Target, a SpoVT-AbrB domain-containing protein from the DPANN group: MIKMNEMTCVVCGKKAKKAKLRFQGYSVDGWKCPCGEEYFEPGQAQRILVLNKLRQQETTAKLGKVRSNLILRIPTDIADALGLKEGERVKLRVHDKNLCVSGA

Starting binder, a nanobody numbered sequentially along its chain: QVQLQESGGGLVQAGGSLRLSCAASGSGASIKAMGWYRQAPGKLRELVAAINDGGGTNYADSVKGRFTISRDNAKNTVYLQMNSLKAEDTAVYYCNALVRKGDFIFVYWGQGTQVTVSS

Folding the sequences together gives this model.
Amino acid sequence: MIKMNEMTCVVCGKKAKKAKLRFQGYSVDGWKCPCGEEYFEPGQAQRILVLNKLRQQETTAKLGKVRSNLILRIPTDIADALGLKEGERVKLRVHDKNLCVSGA
Amino acid sequence: QVQLQESGGGLVQAGGSLRLSCAASGSGASIKAMGWYRQAPGKLRELVAAINDGGGTNYADSVKGRFTISRDNAKNTVYLQMNSLKAEDTAVYYCNALVRKGDFIFVYWGQGTQVTVSS
């Protein structure tokens, strides 16, 4: 979807300008009207809702094995929330007794 | 999530008319407004017309008197009647919907429908 610089506010009729907005602790794309109305991009907002839900929970997964390597199947909701795609390279870091996986 | 399906675009002679339709579907959402924006090649997307859930309308100056937006709340469908079309009206027309979910309003867009006005 092509983003636009301005959107007409349905409350006051003035131009709502493209802005970065605060949504549940994150900065997301949206539009802000001088009258105070805010309009959010739903894809970014949905990803943040899922991410915050995942932070409040522990998700368990069973490790598999192929040859001598362990395999972690990343649940689809986690992969989507982090923007991970098939074939993409990721960085692996060990921090204390944890494995951290992040996008390249 | 809300899906928008646009229809009614096409090729029309200058001075002619077209009627665009946009139907909203999806779960449990309160639609506060629907509207039409357009984008010509090399230009920014601009407002054409919008209608809120109370029936209030807003039009771009360039289309006032020629275009009429209306809404069928039972079908969650918005219509744009475009009369006295000019070459300058040639653009891709995008429907949008402003949907309240809790304390937030989300903006959904359609895929667009081409309107081409020939001389």

All structures and binding outcomes here come from computation, and none has been measured.

## Trial 1: F104L

F104, in the binder's CDR3 loop, rests against target F23 and F40. Does F104L weaken or strengthen the association with the target?

Prediction: It weakens it. The variant has no reliable modelled pose. Leucine is hydrophobic too, but may lack the broad, flat surface that suits two aromatic neighbours. The starting design remains the current lead.

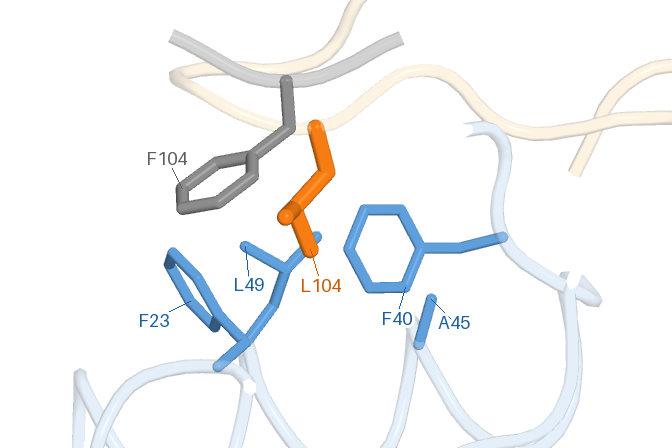
F104L beside target F23 and F40, with the old side chain gray, the new one orange and target residues blue. Dashes in these pictures mark polar contacts in a single prediction; the text counts only contacts that most of the models share.

## Trial 2: L98G

CDR3 residue L98 sits among target M7, V10 and Y39. Does L98G give better affinity than the current lead has?

Prediction: No, poorer affinity. The binder cannot be placed with confidence. Glycine has no side chain, so it probably leaves a gap among these target residues and makes the loop more flexible.

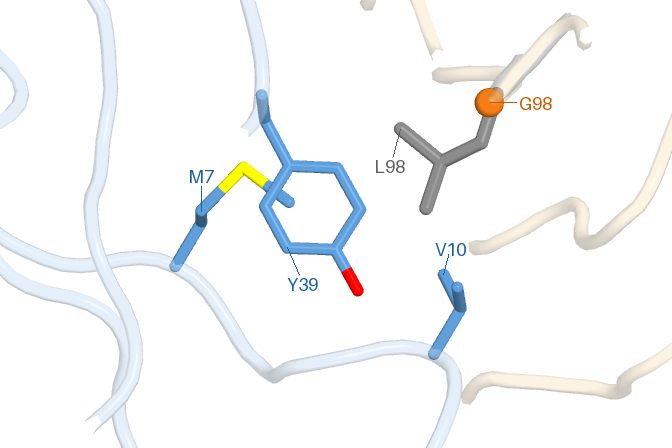
L98G with target M7, V10 and Y39.

## Trial 3: Y108A

Y108, late in CDR3, lies against target P42. What does Y108A do to the interaction?

Prediction: It loosens the interaction, and the pose becomes uncertain. Aromatic rings stack well on proline, and alanine's methyl group is probably too small to replace that contact.

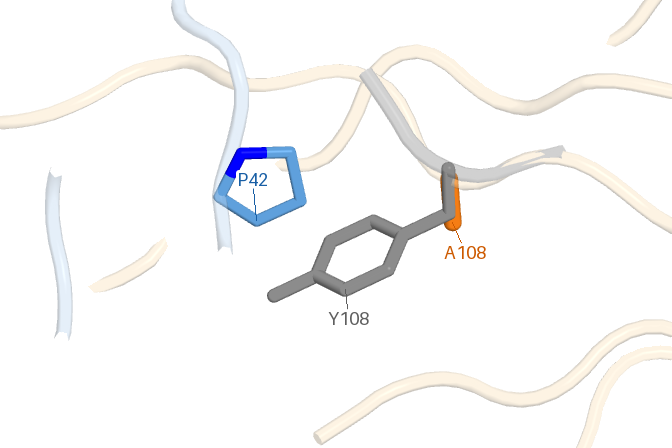
Y108A laid onto the earlier design's pose, with target P42.

## Trial 4: F104V and F106W

Both CDR3 phenylalanines touch target F23 and F40, and F106 also reaches P42 and A45 in a target helix. Does making the first smaller and the second larger damage the interface?

Prediction: Yes, binding likely suffers. No dependable pose emerges. Valine may cover too little of the aromatic patch, or tryptophan may crowd the helix, but the two effects cannot be separated.

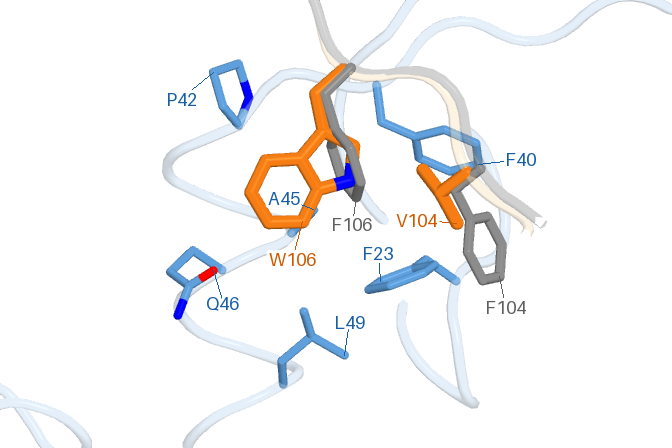
F104V and F106W with target F23, F40, P42 and A45.

## Trial 5: Y108S

This mutation replaces the binder tyrosine that meets target P42 with a small polar residue. Does Y108S weaken or strengthen the association?

Prediction: It weakens it, again leaving the pose unresolved. Serine offers a hydroxyl but no ring. Together with the alanine result, this suggests that the bulk of tyrosine's ring is what matters.

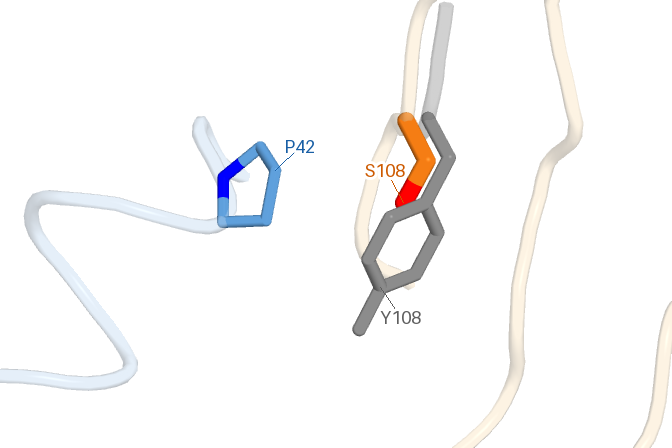
Y108S with target P42.

## Trial 6: I31L

I31, in CDR1, makes no consistent contact with the target. Does I31L improve on the current lead's affinity?

Prediction: No, about equal affinity. L31 also stays clear of the target, and exchanging these similar hydrophobic side chains probably disturbs little. The mutation is not kept.

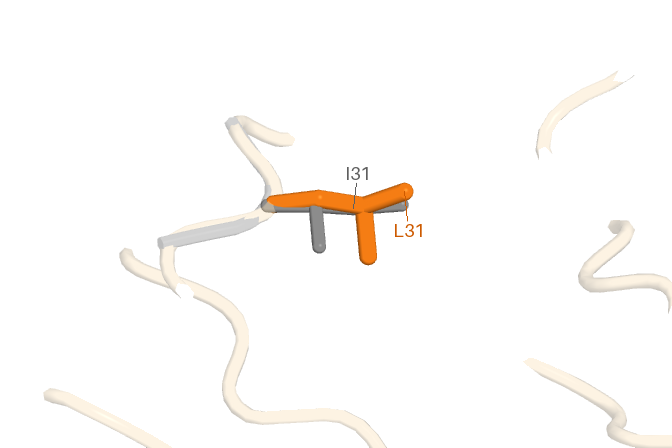
I31L, with no target residue close enough to draw.

## Trial 7: A33G and I105A

A33 in CDR1 touches target V10. I105 in CDR3 leans on target Y39 and forms a backbone-to-backbone hydrogen bond with target F40. What does trimming both side chains do to the interaction?

Prediction: It tightens the interaction greatly, and this variant becomes the current lead. G33 only grazes V10, while A105 preserves both the Y39 contact and the backbone bond. Elsewhere, binder R100 gains a salt bridge with target E37. Less bulk may let the loops settle so that these opposite charges meet, though neither mutation can be credited alone.

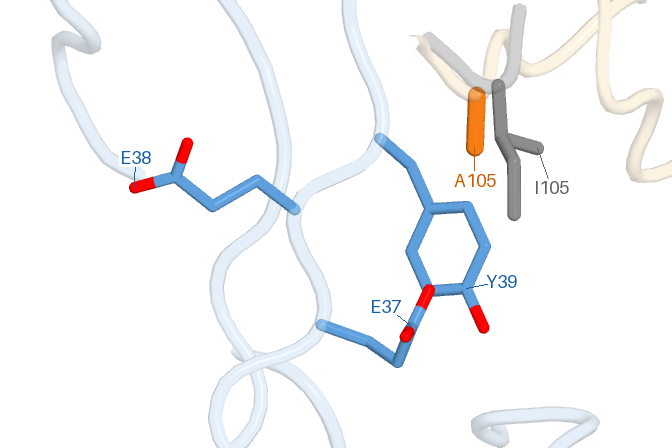
I105A with target E37, E38 and Y39.

## Trial 8: L98M and F104M

In the new lead, L98 contacts target M7, V10 and Y39, and F104 contacts target F23 and F40. Does putting methionine at both positions harm the interface?

Prediction: Yes, binding likely suffers badly. Both methionines reach the same partners as before, so the contacts alone do not explain the loss. Flexible chains may fit less snugly than a branched leucine or a rigid ring, and either mutation could be responsible.

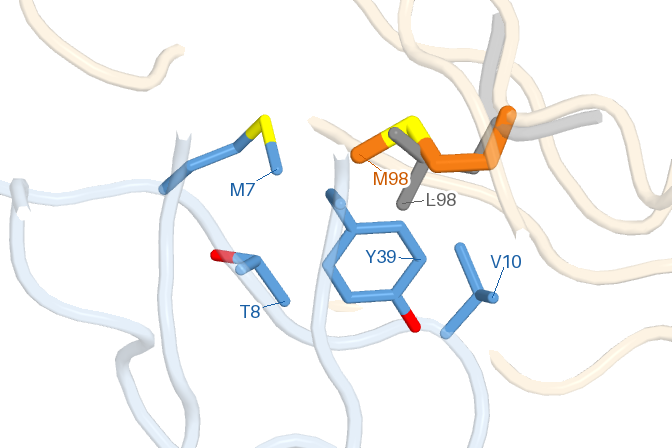
L98M with target M7, T8, V10 and Y39.

## Trial 9: N52I and A105Q

N52 in CDR2 just brushes target V10, while A105 touches target Y39 and bonds to the backbone of F40. Do N52I and A105Q together weaken or strengthen the association?

Prediction: They weaken it. I52 packs against V10, Q105 adds a hydrogen bond to target E37 while keeping alanine's contacts, and binder W109 reaches target W31. However, binder R100 loses its salt bridge to E37, and binder R45 and N58 lose touch with target I2 and T8, respectively. Glutamine may displace arginine from E37, trading a charge pair for a neutral bond, but N52I could also contribute.

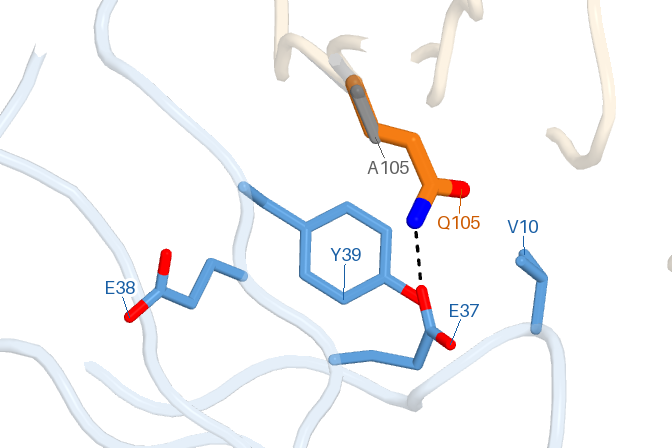
A105Q with target V10, E37, E38 and Y39.

## Trial 10: A29V

A29 lies in CDR1 and has no lasting contact with the target. Does A29V give better affinity than the current lead has?

Prediction: No, poorer affinity. V29 does not engage the target either, so contacts offer no explanation. The branched side chain might alter the loop's shape.

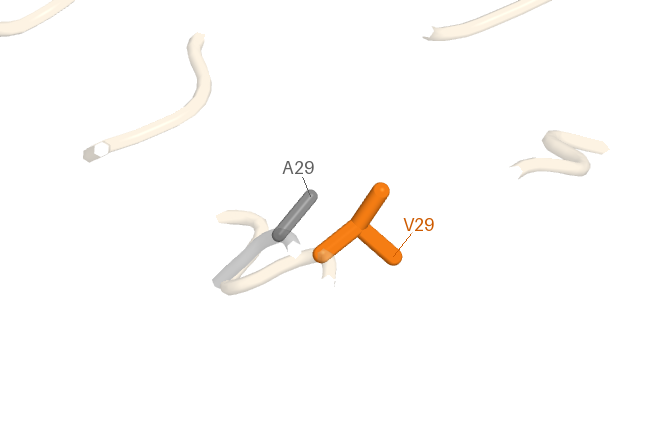
A29V, with no target residue near enough to show.

## Trial 11: K32L

CDR1 residue K32 makes only glancing contact with target V10. What does K32L do to the interaction?

Prediction: It loosens the interaction sharply, and no convincing pose remains. Leucine looks a natural partner for valine, and the light original contact does not account for such a loss. Lysine's charge or flexibility may matter to the loop.

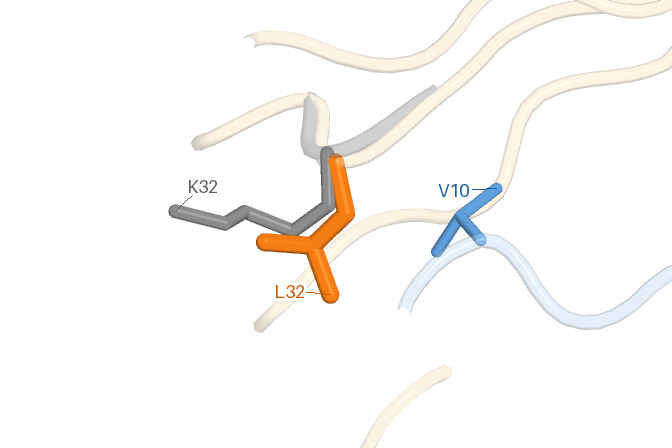
K32L laid onto the earlier design's pose, with target V10.

## Trial 12: F104G

The ring of binder F104 still sits against target F23 and F40. Does removing the side chain with F104G damage the interface?

Prediction: Yes, binding likely suffers severely. The model finds no trustworthy arrangement. Glycine would leave both target rings without their partner. Leucine also falls short here, which supports a preference for an aromatic side chain.

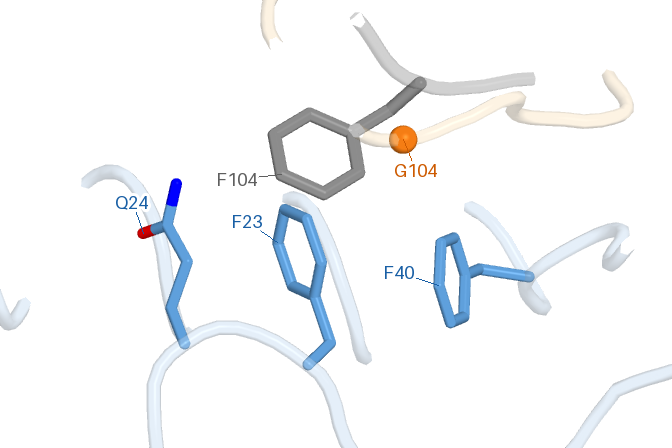
F104G with target F23, Q24 and F40.

## Trial 13: K32I

Here isoleucine, which branches close to the backbone, replaces the binder lysine that skims target V10. Does K32I weaken or strengthen the association?

Prediction: It weakens it greatly, and the binder's placement is uncertain. Two differently branched hydrophobic residues give the same result, suggesting that lysine supplies something both lack, such as charge or reach.

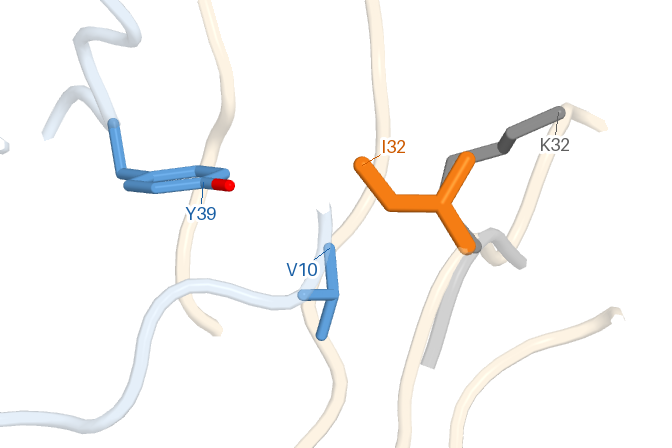
K32I laid onto the earlier design's pose, with target V10 and Y39.

## Trial 14: A50E and N96Q

A50 in CDR2 lightly touches target T8, and N96 at the base of CDR3 lightly touches target M7. Do A50E and N96Q raise affinity above that of the current lead?

Prediction: No, much poorer affinity, with no reliable pose. Both side chains grow and may crowd this target strand, and glutamate could also bury an unpaired charge. The trial cannot tell which mutation does the harm.

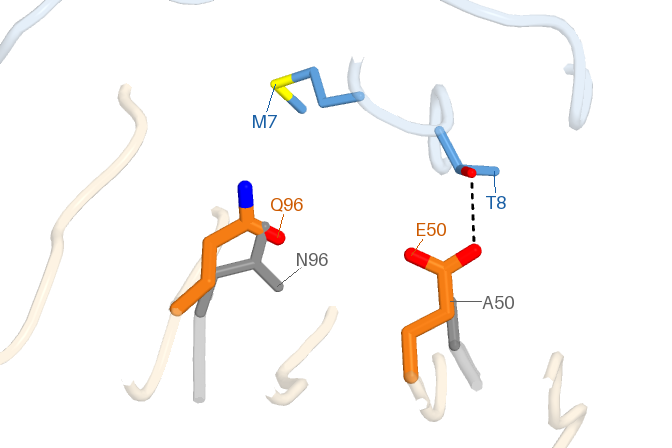
A50E and N96Q with target M7 and T8.

## Trial 15: N58K

N58, in CDR2, rests on target T8. What does N58K do to the interaction?

Prediction: Nothing notable; the interaction holds. K58 gives up T8 and instead hydrogen-bonds to the backbone of target G13. One modest contact seems to replace another, and the current lead keeps N58.

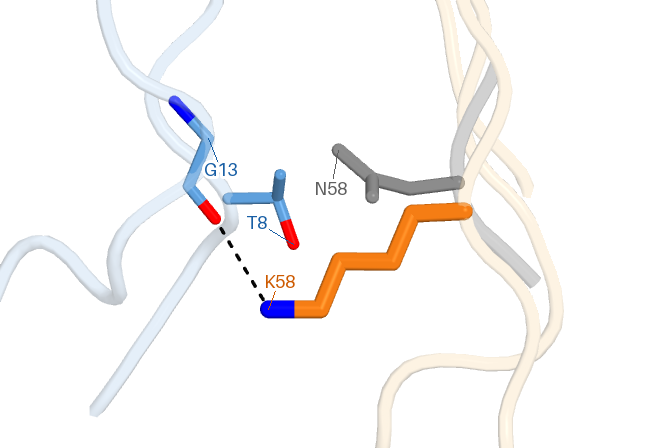
N58K with target T8 and G13.

## Trial 16: V107A

In the current lead, CDR3 residue V107 contacts target M7 and Y39 and shares a backbone hydrogen bond with target F40. Does V107A damage the interface?

Prediction: No, it likely benefits binding, and the variant becomes the current lead. A107 loses Y39 but retains M7 and the backbone bond. Binder W109, in the framework, now packs against target M7 and W31, while binder N58 leaves target T8. The smaller side chain probably makes room for the tryptophan to approach.

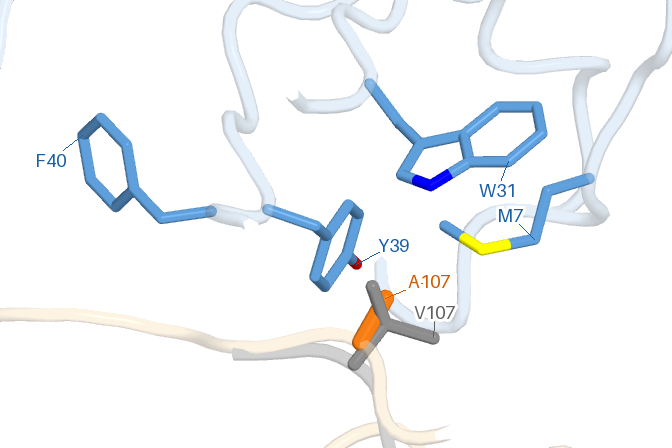
V107A with target M7, W31, Y39 and F40.

## Trial 17: G56R

G56 in CDR2 has no regular contact with the target. Does G56R weaken or strengthen the association?

Prediction: It does neither. R56 finds no steady partner and probably faces solvent. Nearby, binder N52 gains packing and a hydrogen bond to the backbone at target V10, and binder N58 returns to target T8. These additions bring no clear predicted advantage, so the mutation is not carried forward.

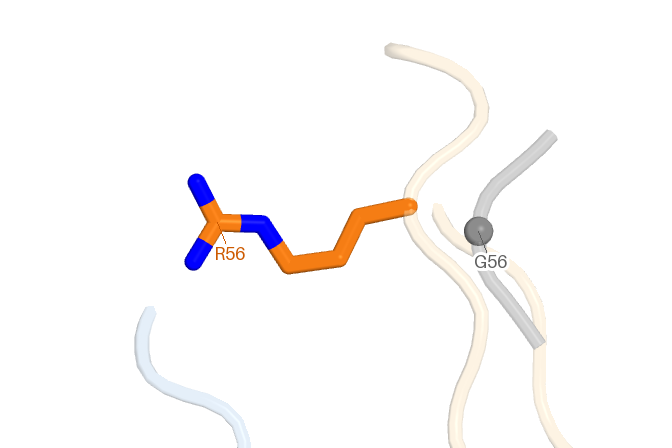
G56R, with no target residue within drawing range.

## Trial 18: K32I with A107

In the current lead, which now carries A107, binder K32 sits more fully against target V10. Does K32I give better affinity in this setting?

Prediction: No, far poorer affinity, and once more the pose is in doubt. The loss recurs in a second background, strengthening the inference that a branched hydrophobic residue cannot stand in for this lysine.

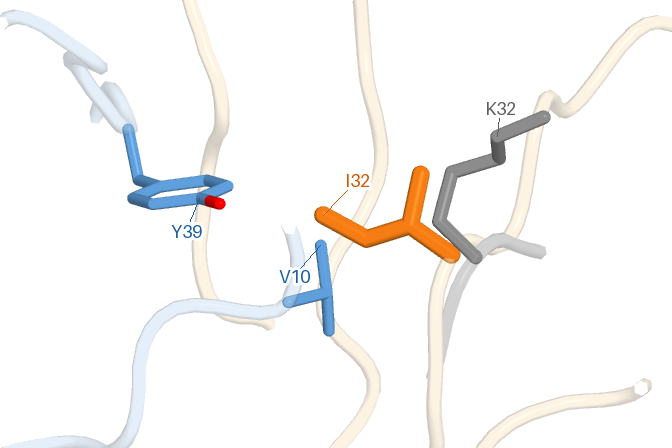
K32I overlaid on the earlier design's pose, with target V10 and Y39.

## Trial 19: L98Q

Binder L98 makes nonpolar contacts with target M7, V10 and Y39. What does introducing a polar amide with L98Q do to the interaction?

Prediction: It tightens the interaction, and this variant becomes the current lead. Q98 keeps those contacts and adds hydrogen bonds to the backbone of target T8 and V10 and to Y39. Glutamine probably fills the space that glycine leaves empty while satisfying polar groups that leucine and methionine cannot.

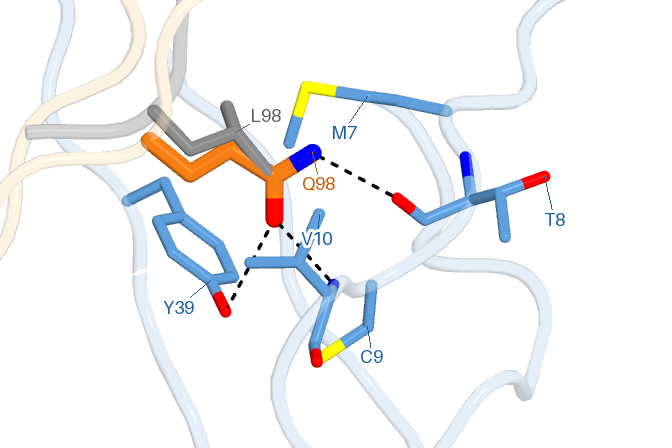
L98Q with target M7, T8, C9, V10 and Y39.

## What this target wants from a binder

The best design carries A33G, L98Q, I105A and V107A. It is predicted to bind far better than the starting nanobody, although confidence in its modelled interface is only moderate.

Final sequence: QVQLQESGGGLVQAGGSLRLSCAASGSGASIKGMGWYRQAPGKLRELVAAINDGGGTNYADSVKGRFTISRDNAKNTVYLQMNSLKAEDTAVYYCNAQVRKGDFAFAYWGQGTQVTVSS

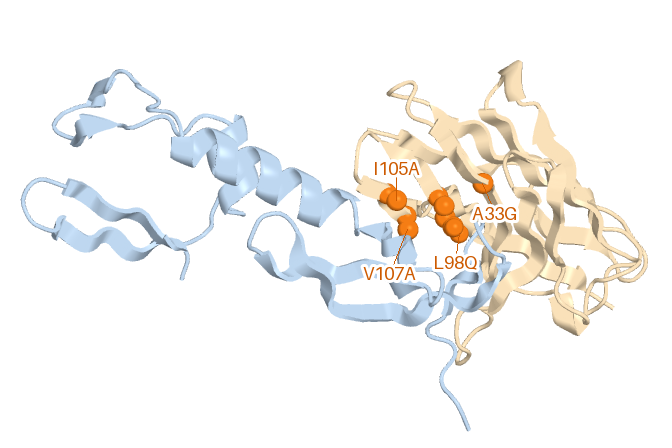
The final complex, with the target pale blue, the binder pale orange and side chains that differ from the start as orange spheres.

The predictions favor an interface carried mainly by CDR3. Binder positions 105 and 107 hydrogen-bond through their backbones to target F40, and alanine suffices at both. Around them, aromatic residues cover the target's hydrophobic surface: F104 on F23 and F40, F106 on F40, P42 and A45, and Y108 on P42. Polar groups suit places where they have partners, with binder Q98 bonding to target T8, V10 and Y39, and binder R100 pairing with target E37.

The framework helps too. Binder Y37 touches target M7 and bonds to the T8 backbone, binder W109 covers target M7 and W31, and binder L44 meets target K3 and M4. The small G33 accompanies the largest predicted gain, but is tested only with I105A.

The predictions argue against smaller, nonaromatic residues at binder positions 104 and 108, glycine at 98, valine at 29, and leucine or isoleucine in place of K32. They also disfavor enlarging 50 and 96 together, or 52 and 105 together. The mutations tried at 31, 56 and 58 make little predicted difference.